Interviewer: The target is a histidine kinase from Methylobacteriaceae, possibly a single domain: MTAHEIVDLNRARAALARQCHAITKRMGAIDLAPVSMAEDLTRILLAIEAVDRALVVAGHPYLPPELQAGT

The starting antibody Fv, numbered sequentially along each chain, is: VH: QVQLQQSGPGLVKPSGTLSLTCAVSGASISSRYWWSWVRQSPGRGLEWIGGILPGVRTKYSPSLKSRVTMSVDQPKNQFSLHLTSVTAADTAVYYCARMGYNYGYWGQGTLVTVSS VL: DIQLTQSPSSLSVSVGDRVTITCRASQADDVIIAWYQQKPGKAPKLLLYAADELLSGVPSRFSGSGSGTDFTLTISSLQPEDFATYYCQHVHKDFFFGGGTKVEIK

The predicted pose of the binder on its target:
């Protein structure tokens, strides 16, 4: 995997995490979430997992910002 | 919060083995991040020695590869450096670190002096 | 192995000055650059990754740029706490550091 591909995957991971946050925030504000919203969240979580696996194999694991606060 | 605490002797005899341990708290050593050793001396600056990406690979700097080993002790949540056949050129401050693409958290540093 | 050449090796500057530090890689296109700050007696602290991304909590006066072989760290208006040694690091396949640039008071 090239340096450009690594940077692109890291940026894609950040964009997916922002979308994940937006969806979970909306779901937490309603009593009964539509199935379509749950399906969107599932697709995003699977995409994040796939990107994270690819980054680990490439030797560039991503550290989420929330895990960096403990340094 | 994550803390990296170094331990090991600060004085090593020539031809001996330099051995250091880094104890990790606030995170699991089995986490798939680079757990690395770096050293610093006046004549060489910062020099990456090697690192472990648990379950994926271990990598050593080519200049030190023949003399270095690293290991993980998962039950103790620690990782270690061993550098054999040391000389005065190996005198440096040694750091352990969780260091990678977008992260860099380092231990406090240990001065190791190689002297008779 | 990729070699990183930093310049200058030292700078004498005043508070408020714009500071520019360069890092040149020995090859193009397969390079990912990070920047570290180190104060005497302390471990290095990560400032920027992927050439231009600031870590959370790093002041906005720090910025990075570059591609190919030439990379730059800029401090737009130097503050008293910015006197330190700065290192670039190659973070792809290997984790090698540049030789450092000492930024000191004039």
């Amino acid at each position: 995997m090239t340096a450009h591909e690594i940077v692109d995957l890291n940026r894609a991971r950040a964009a997916l995490a922002r979308q994940c946050h937006a969806i979970t925030k909306r779901m937490g504000a309603i009593d009964l979430a539509p199935v379509s919203m749950a399906e969107d969240l599932t697709r995003i979580l699977l995409a994040i997992e796939a990107v994270d696996r690819a980054l680990v194999v490439a030797g560039h694991p991503y550290l989420p910002p929330e895990l960096q606060a403990g340094t | 919060q994550v803390q990296l605490q170094q331990s090991g002797p600060g004085l090593v005899k020539p031809s001996g083995t330099l051995s250091l341990t880094c104890a990790v708290s606030g995170a699991s050593i089995s986490s798939r991040y680079w757990w690395s050793w770096v050293r610093q001396s006046p004549g060489r600056g910062l020099e990456w020695i090697g690192g472990i990406l648990p379950g994926v690979r271990t990598k050593y700097s080519p200049s030190l590869k023949s003399r270095v080993t690293m290991s993980v002790d998962q039950p103790k949540n620690q990782f270690s450096l061993h550098l054999t056949s040391v000389t005065a050129a190996d005198t440096a401050v040694y750091y352990c670190a969780r260091m990678g693409y977008n992260y860099g958290y380092w231990g406090q540093g240990t001065l190791v002096t190689v002297s008779s | 192995d990729i070699q990183l050449t930093q310049s200058p090796s030292s700078l004498s500057v005043s508070v408020g000055d714009r500071v520019t530090i360069t890092c040149r890689a020995s090859q193009a296109d397969d390079v990912i650059i990070a920047w570290y700050q180190q104060k005497p007696g302390k471990a290095p602290k990560l400032l920027l990754y992927a050439a231009d991304e600031l870590l959370s909590g790093v002041p906005s006066r720090f910025s990075g740029s570059g591609s190919g072989t030439d990379f730059t760290l800029t401090i737009s208006s130097l503050q008293p706490e910015d006197f330190a040694t700065y290192y670039c690091q190659h973070v792809h396949k290997d984790f090698f550091f540049g030789g450092g640039t000492k930024v000191e008071i004039k």

Designer: Every complex here is a model, and every binding outcome is predicted from those models, not measured.

Interviewer: The first trial puts isoleucine in place of heavy-chain Arg32, which touches target Val56, and tyrosine in place of light-chain Ile32, which lies against target Ala3, Ile6 and Val7. What happens?

Designer: The pair is predicted to be deleterious, so the starting design remains the template. No reliable pose emerges, but a ring may crowd that helical patch.

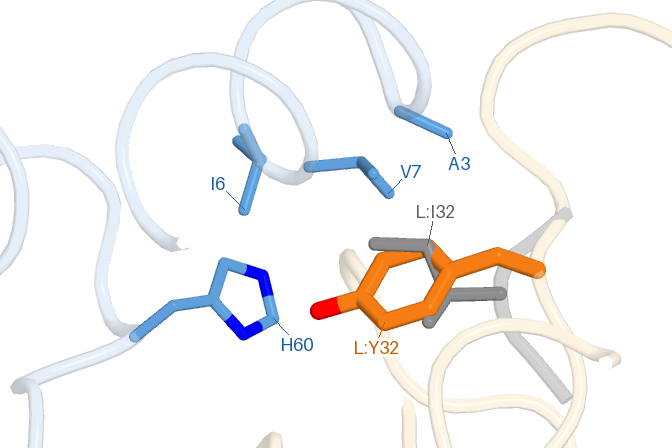
Tyrosine (orange) in place of light-chain Ile32 (gray), with target Ala3, Ile6 and Val7 (blue). The close-ups each come from a single predicted structure, whose polar contacts are dashed; some don't hold up in repeat predictions, and the text doesn't count them.

Interviewer: What about isoleucine in place of heavy-chain Arg57, which hydrogen-bonds to the target's Val57 backbone, and serine in place of heavy-chain Tyr101, which meets target Ile6 and Asn10?

Designer: That scores below the template, with uncertain placement. Serine probably covers too little of the helix.

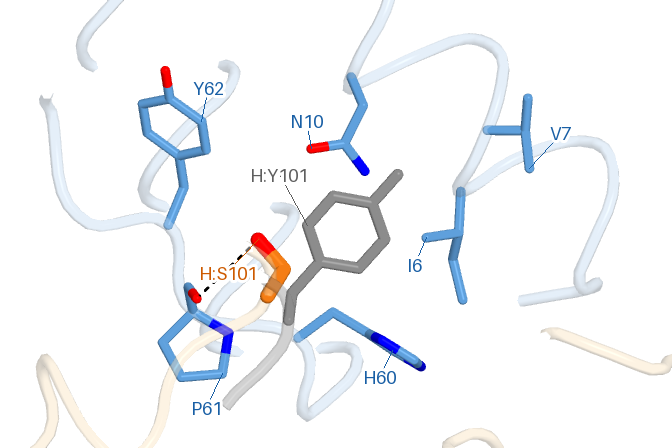
Serine in place of heavy-chain Tyr101, with target Ile6, Asn10 and His60.

Interviewer: Next is methionine in place of heavy-chain Leu53, which rests on target Gly59 and Pro61, with phenylalanine in place of light-chain Ile32.

Designer: It is computed to be unfavorable, and the pose is unclear. Another ring at light-chain 32 again suggests limited room, though methionine may contribute.

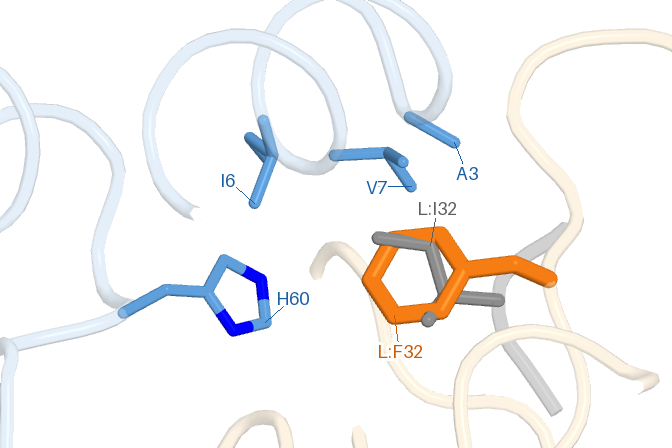
Phenylalanine in place of light-chain Ile32, with target Ala3, Ile6 and Val7.

Interviewer: Now lysines go in place of heavy-chain Arg98 and Tyr103, which respectively graze and press against target Leu63. The light chain takes proline in place of Ile32 and tyrosine in place of Leu55, which brushes target Gln68.

Designer: This scores far below the template, without a dependable pose. Lysine may cover Leu63 poorly, and proline could distort its loop.

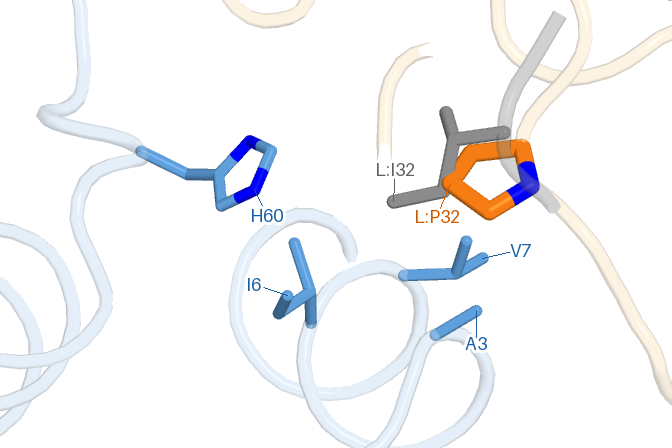
Proline in place of light-chain Ile32, with target Ala3, Ile6 and Val7.

Interviewer: What about glycine in place of heavy-chain Arg32, beside target Val56, and tyrosine in place of light-chain His92, which touches target Ala3 and hydrogen-bonds to target His60?

Designer: The pair is predicted to be beneficial and becomes the template. Tyr92 hydrogen-bonds to the target's Met1 backbone, covers Thr2, Ala3 and Ile6, and bonds to His60 through its own backbone. The pose shifts: heavy-chain Tyr101 gains target Val7 and a backbone bond to His60, while heavy-chain Trp34 trades its bond to target Gly59 for packing. Tyrosine's reach and glycine's small size may together allow a better seating.

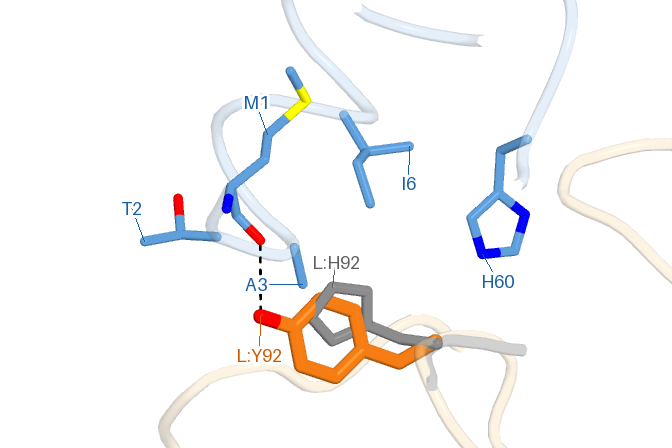
Tyrosine in place of light-chain His92, with target Met1, Thr2, Ala3, Ile6 and His60.

Interviewer: Next comes arginine in place of heavy-chain Gly32, which skims target Val56 and Gly59 through Pro61, with leucine in place of light-chain Glu53, now just grazing target Arg11.

Designer: That is computed to be unfavorable. Arginine regains Val56, the pose shifts, and heavy-chain Tyr101 loses its new Val7 contact and His60 bond, which may matter more.

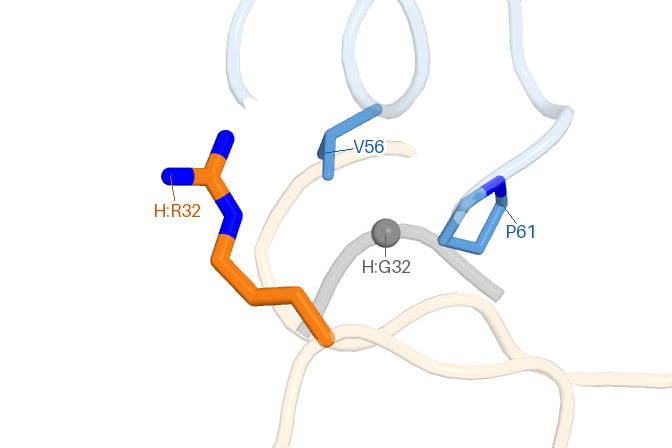
Arginine in place of heavy-chain Gly32, with target Val56 and Pro61.

Interviewer: And that same arginine replacement with alanine in place of light-chain Leu55, which brushes target Gln68 and Thr71?

Designer: It scores below the template. Alanine makes no lasting contact, and heavy-chain Tyr101 again loses its bond to target His60. The repeat points toward arginine, without isolating it.

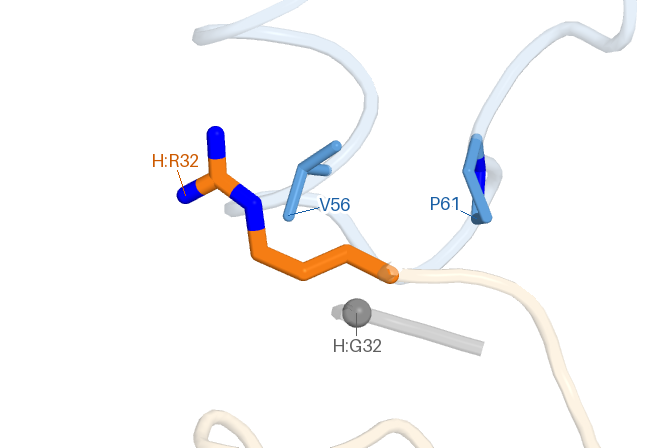
Arginine in place of heavy-chain Gly32, with target Val56 and Pro61.

Interviewer: The heavy chain now takes histidine in place of Tyr33, asparagine in place of Tyr103 and glutamate in place of Gly104. The originals meet target Pro61, Leu63 and, faintly, Thr71. Glycine also goes in place of light-chain Ile32.

Designer: The set is predicted to be strongly deleterious, with no trustworthy pose. It plausibly strips nonpolar cover from both the target's helix and its loop.

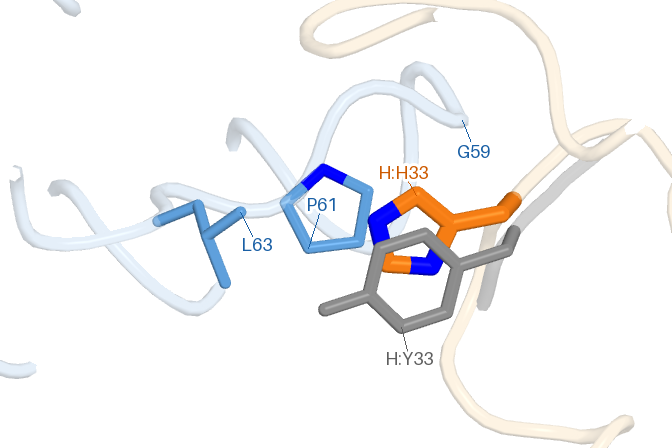
Histidine in place of heavy-chain Tyr33, overlaid on the template's pose, with target Gly59, Pro61 and Leu63.

Interviewer: What about phenylalanine in place of heavy-chain Tyr101, which contacts target Val7, Asn10 and His60, and isoleucine in place of light-chain Val91, which grazes that histidine?

Designer: They score far below the template, and the pose is unresolved. The missing hydroxyl or the added bulk could matter, but no contacts show which.

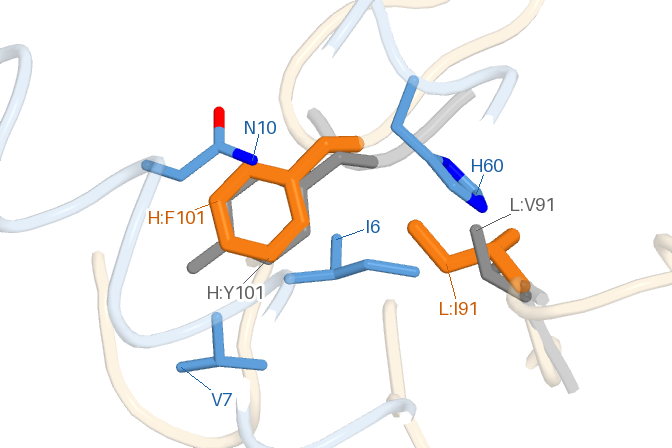
Phenylalanine in place of heavy-chain Tyr101 and isoleucine in place of light-chain Val91, with target Val7, Asn10 and His60.

Interviewer: Next, tyrosine goes in place of heavy-chain Gly32, and asparagines in place of heavy-chain Arg57 and Lys59, both without steady contacts. Phenylalanine goes in place of light-chain Tyr92, the partner of target Met1.

Designer: This is computed to be unfavorable. Tyr32 rests on target Val56, and the asparagines stay unengaged. Phe92 keeps its other contacts but loses the Met1 bond, suggesting that the hydroxyl is useful.

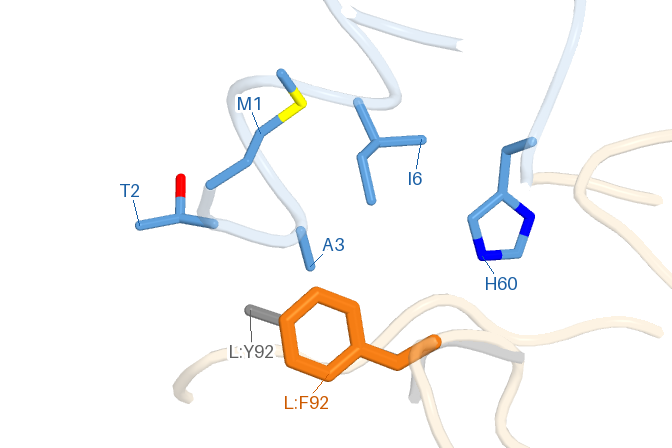
Phenylalanine in place of light-chain Tyr92, with target Met1, Thr2, Ala3 and Ile6.

Interviewer: And phenylalanine in place of heavy-chain Tyr33, on target Pro61, with valine in place of light-chain Ile32, on target Ala3, Ile6 and Val7?

Designer: That scores above the template, and both carry forward. Phe33 covers target Pro61 and Leu63, while Val32 meets target Ala3, His4 and Val7. Heavy-chain Tyr101 picks up target Ile6, and heavy-chain Tyr103 bonds to the Pro61 backbone. Valine may make room for Tyr101 while staying nonpolar, and phenylalanine seems suited to the greasy loop patch.

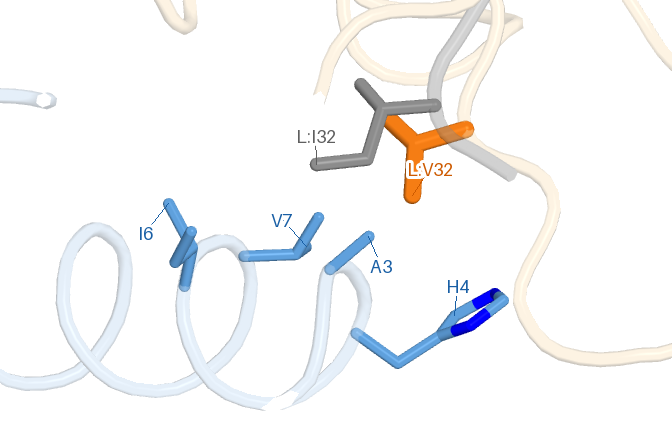
Valine in place of light-chain Ile32, with target Ala3, His4, Ile6 and Val7.

Interviewer: The heavy chain next takes aspartate in place of Val56 and serine in place of Gly104, neither in steady contact, plus leucine in place of Tyr105, which bonds to the target's Leu67 backbone. Leucine also goes in place of light-chain Val31, which skims target His4.

Designer: The set is computed to be favorable and becomes the template. Leu105 lies against target Gly70, Ser104 brushes target Gln68 and Gly70, Leu31 grazes target Ala3, and Asp56 stays free. Heavy-chain Tyr103 adds packing against target Pro61 and Gln68, which may outweigh hydrogen bonds lost to target His4, Leu67 and Gln68. No single replacement can be credited.

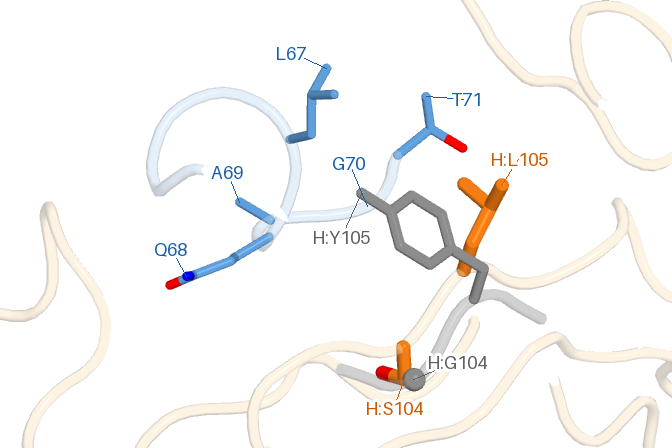
Leucine and serine in place of heavy-chain Tyr105 and Gly104, with target Leu67 through Thr71.

Interviewer: What about methionine in place of light-chain Asp30, which touches target Thr2 and bonds to the Ala3 backbone, and valine in place of light-chain Leu55, now against target Gln68 and Ala69?

Designer: They are predicted to be strongly deleterious. Methionine meets target His4 instead, and valine loses steady contact. Aspartate probably suits the exposed backbone amides where the helix begins, while valine may be too short.

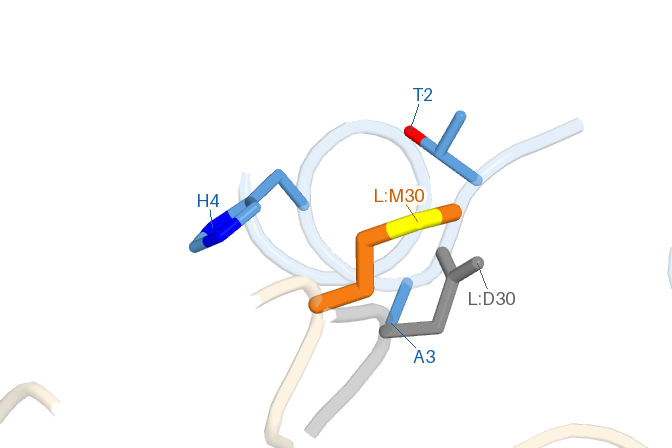
Methionine in place of light-chain Asp30, with target Thr2, Ala3 and His4.

Interviewer: Now the heavy chain takes leucine in place of Phe33, on target Pro61 and Leu63; phenylalanine in place of Tyr101, on the helix and target His60; and aspartate in place of Asn102, near target Gln68. Tryptophan goes in place of light-chain Phe95, also against His60.

Designer: This scores far below the template. Leu33 keeps its partners and Asp102 grazes target Asn10 and Gln68. Phe101 retains the helix but loses His60, which Trp95 scarcely reaches. A looser hold on that histidine is a plausible cause. Tyr101 bonds to it through the backbone, so any hydroxyl effect there would be indirect.

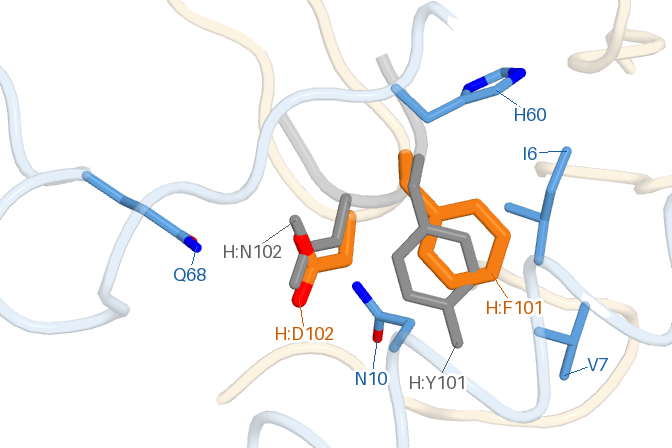
Phenylalanine and aspartate in place of heavy-chain Tyr101 and Asn102, with target Asn10, His60 and Gln68.

Interviewer: Next are tyrosine in place of heavy-chain Arg98, near target Leu63, and glutamine in place of heavy-chain Tyr103, across target Pro61, Leu63 and Gln68. The light chain takes threonine in place of Leu55 and glutamine in place of Val91.

Designer: The combination is computed to be strongly unfavorable, with no credible pose. Losing Tyr103's broad ring may contribute, though the other replacements cloud that reading.

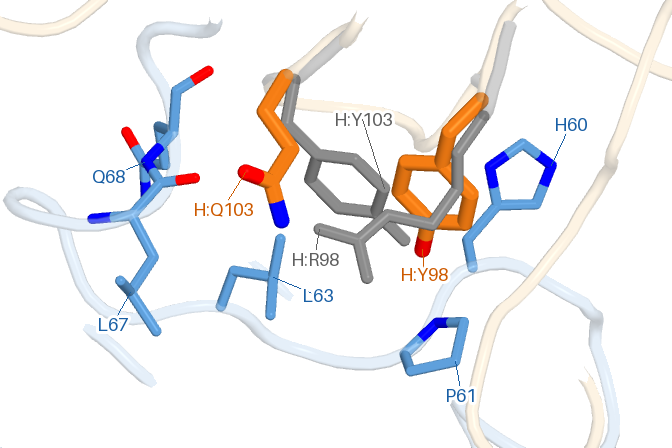
Glutamine and tyrosine in place of heavy-chain Tyr103 and Arg98, overlaid on the template's pose, with target Pro61, Leu63 and Gln68.

Interviewer: And histidine in place of heavy-chain Ser104, which brushes target Gln68 and Gly70, with threonine in place of light-chain Val91, beside target His60?

Designer: That scores far below the template, even though His104 makes backbone-to-backbone bonds with Gln68 and Gly70 and touches target Ala69. Light-chain Asp30 and Val32 lose packing against target Ala3 and Val7, respectively. The contacts don't clearly explain so large a drop.

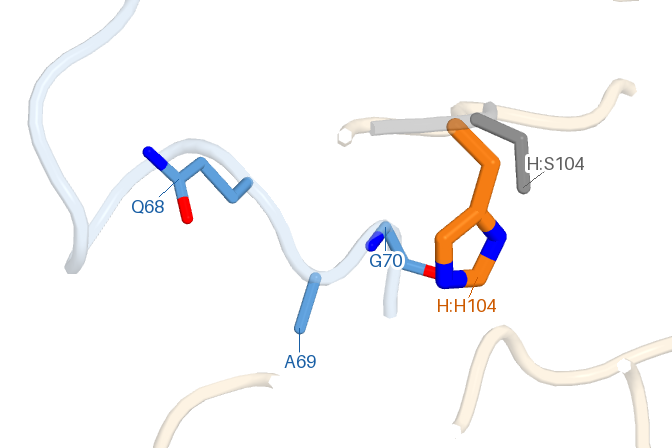
Histidine in place of heavy-chain Ser104, with target Gln68, Ala69 and Gly70.

Interviewer: Which design comes out best overall?

Designer: The template from the twelfth trial, which scores far above the start and has a confidently modelled interface. It carries heavy-chain Gly32, Phe33, Asp56, Ser104 and Leu105, and light-chain Leu31, Val32 and Tyr92: VH: QVQLQQSGPGLVKPSGTLSLTCAVSGASISSGFWWSWVRQSPGRGLEWIGGILPGDRTKYSPSLKSRVTMSVDQPKNQFSLHLTSVTAADTAVYYCARMGYNYSLWGQGTLVTVSS VL: DIQLTQSPSSLSVSVGDRVTITCRASQADDLVIAWYQQKPGKAPKLLLYAADELLSGVPSRFSGSGSGTDFTLTISSLQPEDFATYYCQHVYKDFFFGGGTKVEIK

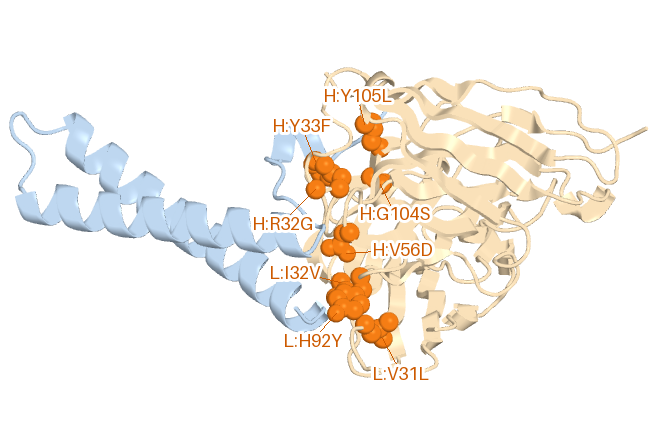
The final complex, with the target pale blue, the binder pale orange and the changed side chains as orange spheres.

Interviewer: So what does this target want from a binder?

Designer: The predictions favor holding both its first helix and the stretch from Gly59 to Gly70. At the helix, they favor a hydrogen-bond acceptor at light-chain 30, compact valine at light-chain 32 and tyrosine at light-chain 92. Heavy-chain Tyr101 bridges to target His60, which light-chain Phe95 also covers. The later stretch suits rings at heavy-chain 33, 34 and 103, and leucines at heavy-chain 53 and 105 and light-chain 55.

They disfavor bulk at heavy-chain 32, rings or glycine at light-chain 32, and replacing heavy-chain Tyr101 or Tyr103 or light-chain Leu55 or Val91. Because the replacements come in groups, each preference remains an inference.